# A nanobody against a Chloroflexota nucleotidyltransferase domain

A phenylalanine in one of the target's loops offered an aromatic ring that both CDR1 and CDR3 of the starting nanobody leaned against. The target was a nucleotidyltransferase domain-containing protein from Chloroflexota, possibly represented by just one domain.

Target sequence: MSAKPFDTSVLDAALERERLALERERRQVVDRVLHLLDRWGPVYGIRSAYLFGSVARPGRFRQNSDVDLAVEQIDSQSFFRAWGHLSAELGRSLDLVELAHCPFAAKIRREGIEWTQST

Starting nanobody (VHH): QVQLQESGGGLVQAGSSLRLACAATGSIISIVRYGWYRQAPGKQRGMVAIIQSSGYRFYADSVKGRFTISRDNAKNTVYLQMNSLKPEDTATYYCHALVFEDDDGGEEFHSYWGQGTQVTVSS

This is the structural model for those sequences.
């Protein structure tokens, strides 16, 4: 080697620890949402849903990220209640959308984390 | 890389109307959903109305029949028409958008908030 590169090993290690901590948090949020849907999804007429956006993508999640959730169907009477209830249980901002009214439904179904009601 | 700018707030008397607007600027492929939220002093921020890209709308019970949300996709702008205003409608109103955009890491969904516009309704 004609010259030694700058040693960034301490910074690299700190960045890697932060990345791993965020990935653990993302997985915990995903698991929490899936458990809430198991418990409360049927109450609101939700039979299938997809997590999408940064929560569904390793490396994209931030501590202040919203949770993006698309439902295949939901009673219109239940939408406001489900949104309020699930947001409160998560302790995070929730973006709830009805998938039938979303212009990127195919992308969400293909790339999202799917939840379906057990029968 | 998206900015939301609210406008149209002000001080009005009960029974009056106001129209809020929120313009989105930046590298936008599509705005999946807009929302209007409000927060009064000492209270938590609450949803007022949302509109999805299909035109599908939801309203909080407290504003149904008085407020109308609409969007102009050509201008990337959402509106809140507020009729029959009451003192209880006094709050800071915030625009929110779920945006599909192209960022450095590719095409992704991101949420943005405006800085808010004050609406004060006197009796």
């Amino acid at each position: 080697m004609s010259a030694k590169p700058f040693d960034t090993s301490v910074l690299d290690a700190a960045l890697e620890r932060e990345r791993l901590a965020l990935e653990r948090e993302r997985r915990q949020v995903v698991d929490r949402v899936l458990h809430l849907l198991d418990r409360w999804g049927p109450v609101y007429g939700i039979r299938s849903a997809y997590l999408f956006g940064s929560v569904a993508r390793p490396g994209r999640f931030r501590q202040n990220s919203d949770v993006d959730l698309a439902v295949e169907q939901i009673d219109s009477q239940s939408f406001f209640r489900a949104w309020g209830h699930l947001s409160a249980e998560l302790g995070r901002s929730l973006d709830l959308v009805e998938l039938a009214h979303c212009p990127f439904a195919a992308k969400i179904r293909r790339e999202g984390i799917e939840w379906t009601q057990s029968t | 890389q998206v900015q939301l700018q609210e406008s149209g707030g002000g001080l009005v008397q009960a029974g009056s109307s106001l129209r809020l607007a929120c313009a989105a600027t930046g590298s936008i492929i599509s705005i999946v959903r807009y929302g209007w939220y409000r927060q009064a002093p000492g209270k938590q921020r609450g949803m007022v109305a949302i509109i999805q890209s299909s035109g599908y709308r939801f309203y909080a019970d407290s504003v149904k029949g008085r407020f109308t949300i609409s969007r102009d996709n050509a201008k990337n702008t959402v509106y809140l028409q507020m009729n029959s205003l009451k003192p209880e409608d006094t709050a800071t109103y915030y625009c929110h958008a779920l945006v599909f955009e192209d960022d450095d890491g590719g095409e992704e969904f991101h949420s943005y908030w405006g800085q808010g516009t004050q609406v004060t309704v006197s009796s």

Every structure and binding effect here was computed rather than measured. Residues are numbered sequentially along each chain, not by an antibody scheme. Each candidate was compared with the parent sequence, meaning the best design up to that point.

## The edges of CDR3 and CDR2

Our model suggested that changing binder Gly105 to Trp did not affect recognition of the target, and the parent sequence was kept. The glycine backbone had hydrogen-bonded to target Arg60. The candidate could not be placed reliably, so what the tryptophan touched remained unknown.

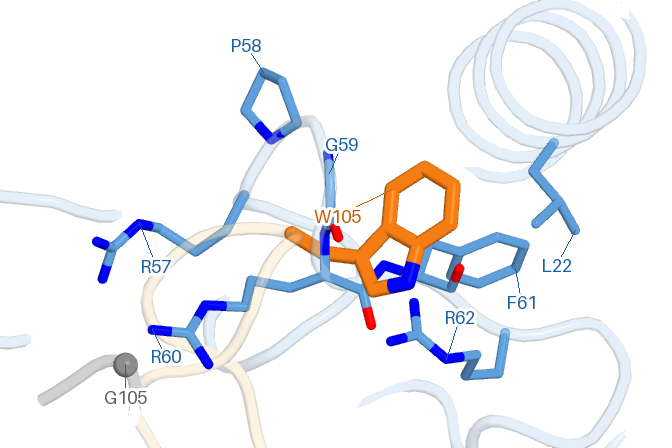
Gly105 to Trp laid onto the parent's pose near target Arg57, Arg60 and Phe61, with the old residue gray, the new side chain orange and target residues blue. In every panel, a dashed line is a polar contact in that particular model; some don't hold up in repeat predictions, and the text doesn't count them.

Binding-wise, the Ser53 to Arg candidate was predicted to be about unchanged. The binder's serine had only grazed target His101 and Pro103. Arginine rested against Pro103, and binder Ile50 reached target Trp83, but these additions apparently counted for little. Ser53 stayed.

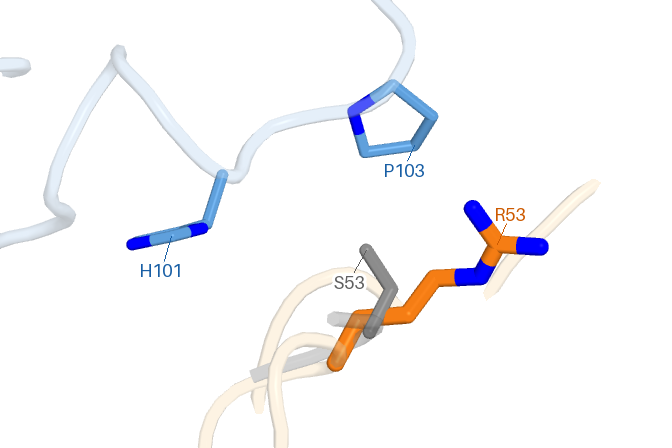
Ser53 to Arg beside target His101 and Pro103.

## Around target Phe104 and Lys107

With Phe100 changed to Pro, the nanobody was expected to be an inferior binder, and the change was dropped. The phenylalanine had lain against target Phe104 and Lys107, whereas the proline candidate had no dependable pose. Proline is short and restricts the backbone, and either property could have disturbed CDR3.

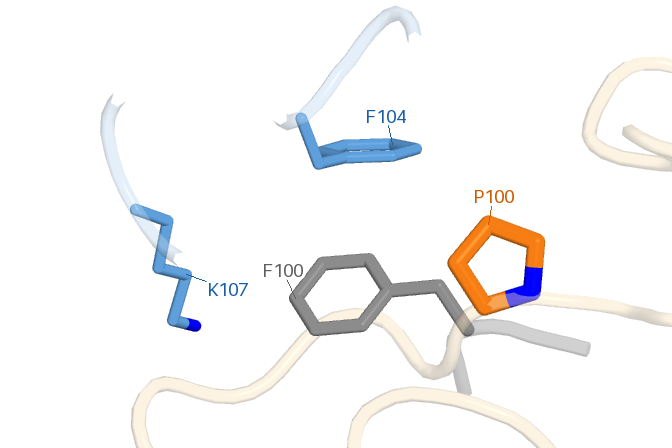
Phe100 to Pro near target Phe104 and Lys107.

Checked in silico, Phe100 to Leu looked like an upgrade, and it entered the parent sequence. Leucine kept the contacts with target Phe104 and Lys107, while binder Ser54 gained a hydrogen bond to the backbone of target His101. An aromatic ring was evidently unnecessary here. A smaller, branched side chain may have fitted more comfortably against the target's ring and the hydrocarbon stem of its lysine.

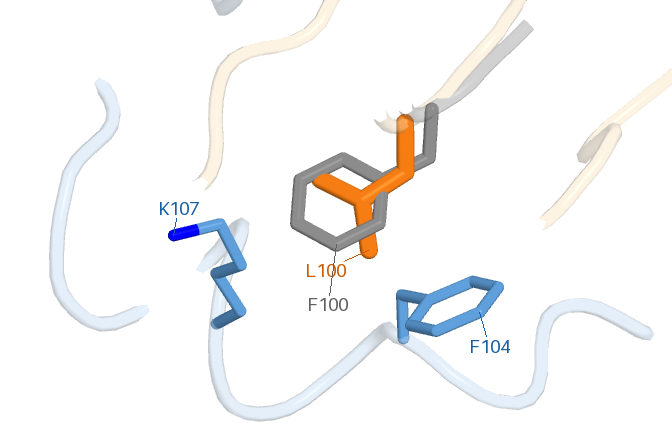
Phe100 to Leu against target Phe104 and Lys107.

The modelled complex bearing Val32 to Met was likely no tighter or looser than the parent's. The binder's valine had touched target Phe104. Methionine extended to Phe52, Val97 and Cys102 as well, and binder Arg33 met target Trp83. The flexible chain seemed to be accommodated without a net benefit, so valine was retained.

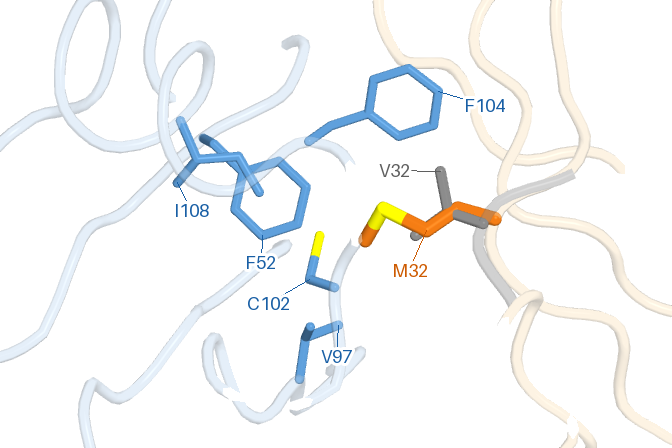
Val32 to Met among target Phe52, Val97, Cys102, Phe104 and Ile108.

Had Glu107 to His been adopted, the target would have been held far more weakly, according to the prediction. The binder's glutamate had hydrogen-bonded through its backbone to target Lys107, and the histidine candidate gave no trustworthy pose. A backbone contact did not itself explain a side-chain preference, though losing negative charge near the lysine may have mattered. Glu107 stayed.

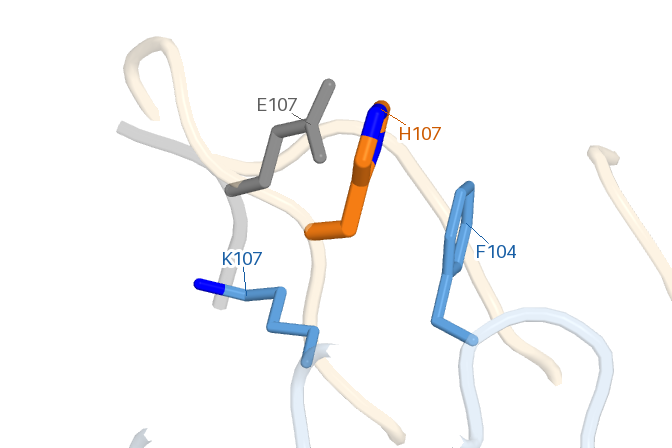
Glu107 to His near target Phe104 and Lys107.

## From target Ser76 to His101

Our model suggested that Gln52 to Ser hindered recognition of the target, and it was set aside. The binder's glutamine had rested on target His101, while the serine candidate's placement was uncertain. Serine was probably too short to cover that surface.

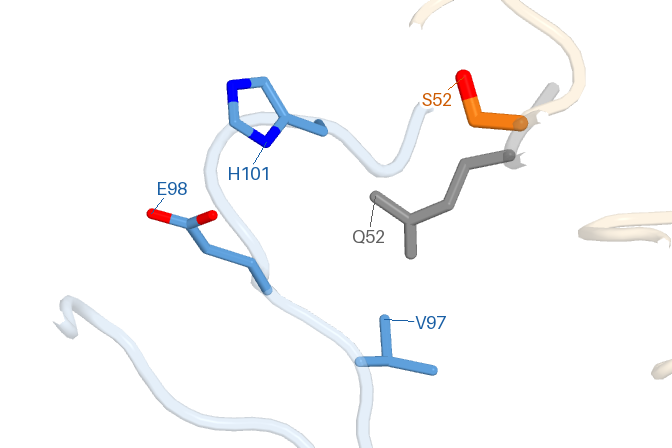
Gln52 to Ser near target Val97, Glu98 and His101.

In predicted binding, the Phe58 to Arg candidate was greatly improved, and it became the parent sequence. The binder's phenylalanine had packed against target Ser76, Phe79 and Phe80. Arginine still lay along both rings, but also hydrogen-bonded to the Ser76 backbone and formed a salt bridge with target Glu98. Binder Met47 gained contact with Phe79, and binder Tyr56 with Glu98. Arginine appeared to suit this mixed surface because its stem could pack while its charged tip satisfied polar partners.

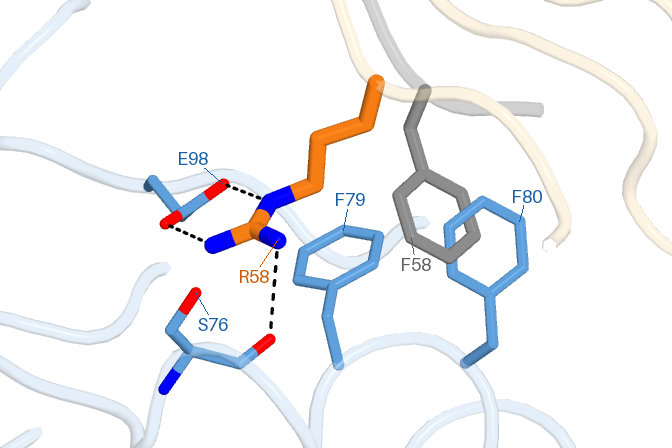
Phe58 to Arg among target Ser76, Phe79, Phe80 and Glu98.

With Ser30 to Gly and Gln52 to Phe installed together, the nanobody was expected to be a superior binder, and both were carried forward. Position 30 largely gave up its contact with target Phe104. At position 52, glutamine's packing and backbone hydrogen bond at target His101 gave way to a ring spanning Val97, Glu98 and His101.

Binder Arg58 added a hydrogen bond to target Ser76. Meanwhile, binder Arg33 lost its salt bridge to Asp95, Ser54 its bond to His101, and Tyr56 its contact with Glu98. Broader coverage by the ring was a plausible cause of the gain, but neither change was tested alone.

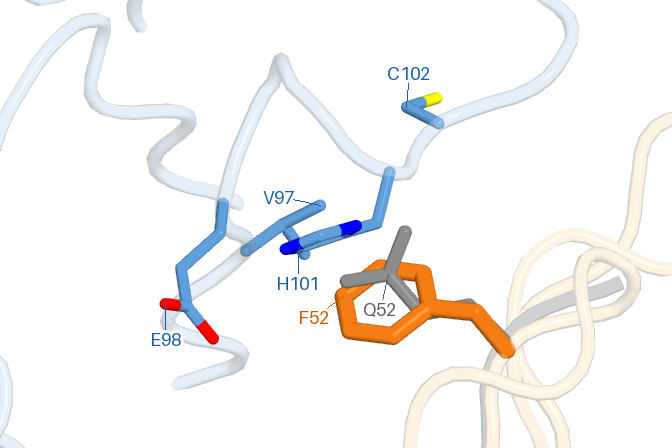
Gln52 to Phe against target Val97, Glu98, His101 and Cys102.

## CDR3 and its neighboring contacts

Checked in silico, Tyr59 to Asp with Glu108 to Gln looked like a wash, and neither was kept. Binder position 59 only brushed target Phe80 in either form. Glu108 had formed salt bridges with target Arg57 and Arg60, whereas glutamine packed against and hydrogen-bonded to Arg57 alone. Those salt bridges seemed dispensable, at least in this pairing.

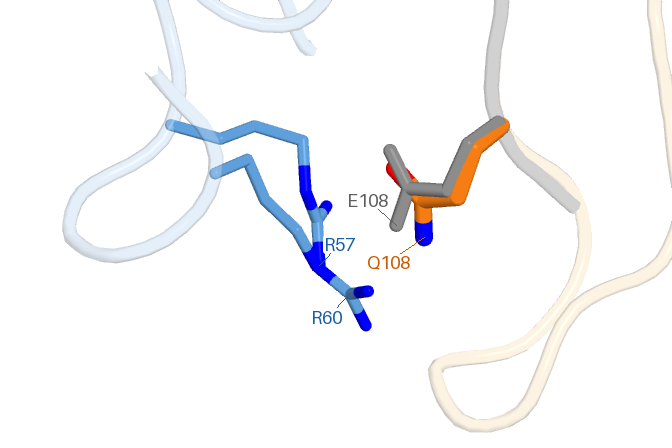
Glu108 to Gln beside target Arg57 and Arg60.

The modelled complex bearing Leu100 to Tyr and Ser111 to Pro was likely far looser than the parent's, so both were discarded. Tyrosine kept leucine's contacts with target Phe104 and Lys107 and added a hydrogen bond to the lysine. Proline still touched target Asp66 but lost serine's hydrogen bonds to Asp66 and Asp95.

Elsewhere, binder Arg33 regained its Asp95 salt bridge, while binder Met47, Phe52 and Arg58 each lost some contact. Removing a hydroxyl between the aspartates could have been costly, as could restoring a ring at position 100. The candidate could not separate these explanations.

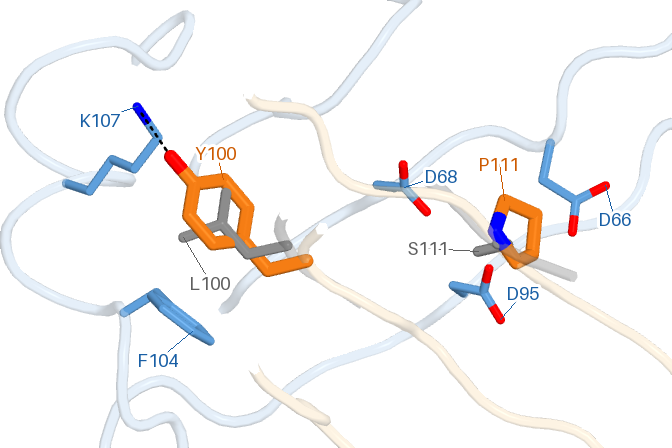
Ser111 to Pro and Leu100 to Tyr with target Asp66, Asp68, Asp95, Phe104 and Lys107.

Had Asp103 to Glu been adopted, the target was predicted to be held about equally tightly. The longer acid preserved the salt bridge with target Arg60, although binder Ser111 lost its hydrogen bond to target Asp66. Side-chain length seemed unimportant here, and aspartate remained.

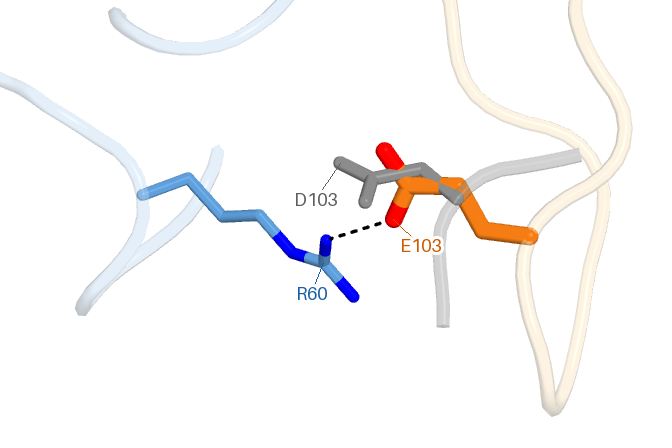
Asp103 to Glu facing target Arg60.

## The loops holding target Phe104 and Arg60

Our model suggested that Val32 to Trp severely hindered recognition of the target, and it was not kept. In this parent, the binder's valine touched target Cys102 and Phe104. Tryptophan added Val97 and Pro103, but binder Phe52 lost contact with target Glu98. Since methionine had been tolerated earlier, the rigid bulk of the indole may have pushed neighboring contacts out of position.

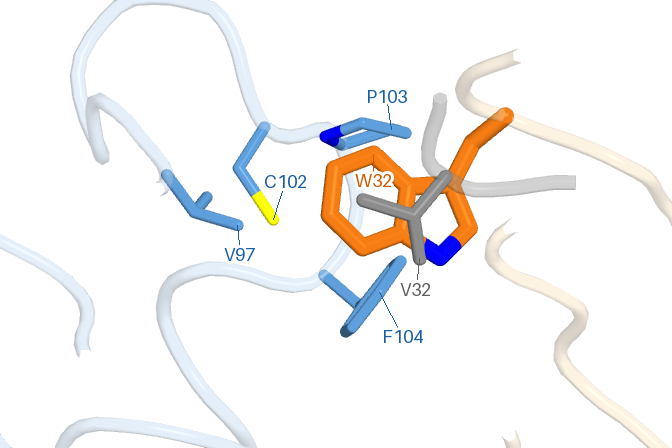
Val32 to Trp among target Val97, Cys102, Pro103 and Phe104.

As for computed binding, the Asp103 to Gln candidate was essentially unchanged, leaving the parent sequence in place. The salt bridge with target Arg60 disappeared and glutamine found no lasting partner, while binder Glu108 gained packing against target Arg57. Taken with the glutamate result, this implied that the charge at position 103 contributed little.

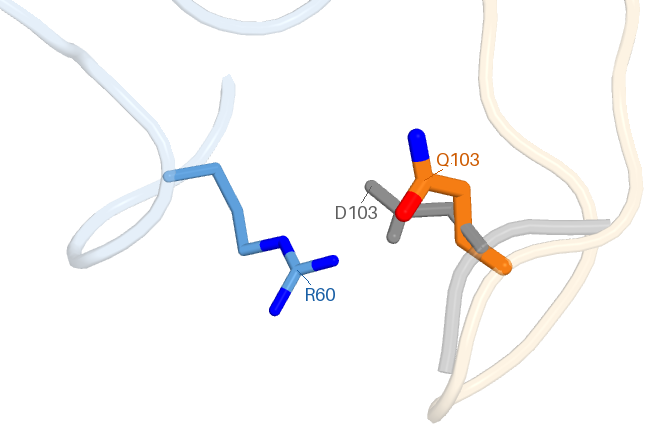
Asp103 to Gln near target Arg60.

## The target's Asp95–Glu98 strand and its surroundings

With Arg58 changed to Met, the nanobody was expected to be a far inferior binder, and arginine stayed. Methionine preserved packing on target Phe79 and Phe80 but lost the Ser76 hydrogen bonds and the Glu98 salt bridge. Binder Met47 and Phe52 also lost contacts, and a restored bridge from binder Arg33 to target Asp95 did not compensate. A long nonpolar chain apparently could not replace the charged tip.

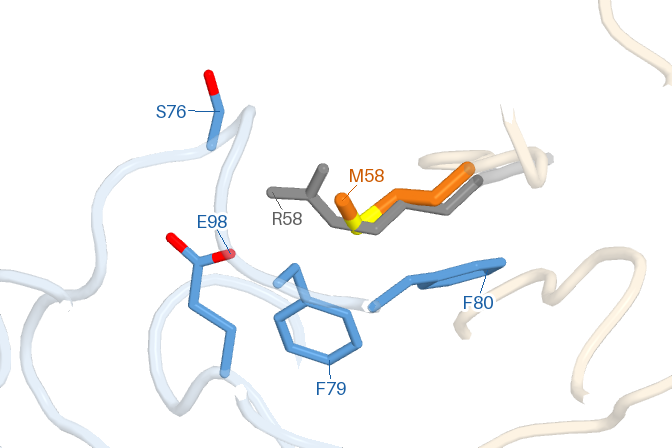
Arg58 to Met among target Ser76, Phe79, Phe80 and Glu98.

Checked in silico, Leu98 to His looked like a major downgrade, and it was left behind. The binder's leucine had packed against target Phe52. Histidine kept that contact, touched target Asp95 and hydrogen-bonded to target Asp68. Binder Arg33 again bridged to Asp95, but binder Tyr37 parted from target Trp83, Met47 from Phe79, and Arg58 lost a bond to Ser76. The polar ring may have been costly to bury, or may have shifted the nanobody away from the aromatic helix.

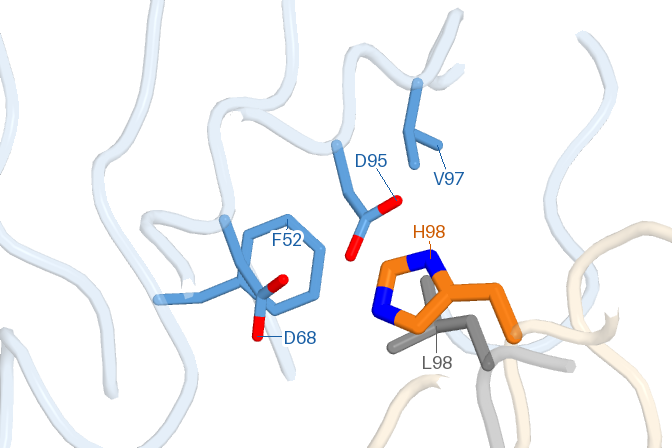
Leu98 to His among target Phe52, Asp68, Asp95 and Val97.

The modelled complex bearing Arg58 to Ala was likely looser than the parent's, and the change was not adopted. Of arginine's partners on the target, alanine reached only Phe80, and binder Phe52 again lost target Glu98. This supported a role for arginine's polar interactions, though the contacts did not explain why alanine fared less poorly than methionine.

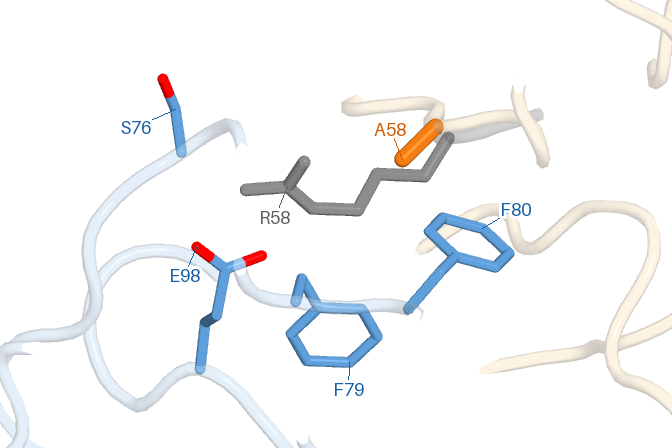
Arg58 to Ala near target Ser76, Phe79, Phe80 and Glu98.

## What the target wants from a binder

The best design carried Ser30 to Gly, Gln52 to Phe, Phe58 to Arg and Phe100 to Leu. It was predicted to bind far better than the starting nanobody, with a confidently modelled interface.

Final sequence: QVQLQESGGGLVQAGSSLRLACAATGSIIGIVRYGWYRQAPGKQRGMVAIIFSSGYRRYADSVKGRFTISRDNAKNTVYLQMNSLKPEDTATYYCHALVLEDDDGGEEFHSYWGQGTQVTVSS

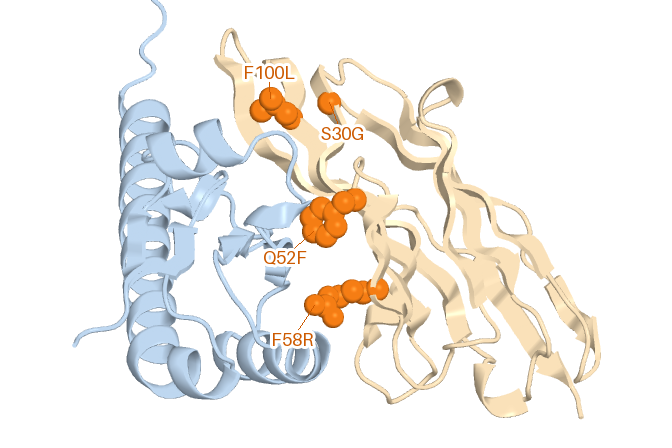
The whole final complex, with the target pale blue, the binder pale orange and side chains that differ from the start as orange spheres.

The predictions most clearly favored arginine at binder position 58, lying across target Phe79 and Phe80 while engaging Ser76 and Glu98. They also favored moderately sized hydrophobic side chains on the binder: Leu100 and Val32 around target Phe104, and Leu98 on target Phe52. Binder Phe52, introduced together with Gly30, covered target Val97, Glu98 and His101.

Binder Tyr37 and Met47 on the aromatic helix, and Phe109 against target Phe52, Phe104 and Ile108, supplied further packing but were never varied. The models supported keeping binder Glu107 and, less certainly, Ser111 beside the target's aspartates. Binder positions 53 and 103 appeared permissive.

The predictions disfavored tryptophan at binder position 32, serine at 52, nonpolar replacements for Arg58, histidine at 98 or 107, proline at 100, and Tyr100 paired with Pro111. New contacts alone were a poor guide, since several candidates gained them while disturbing others and were predicted to bind much more weakly.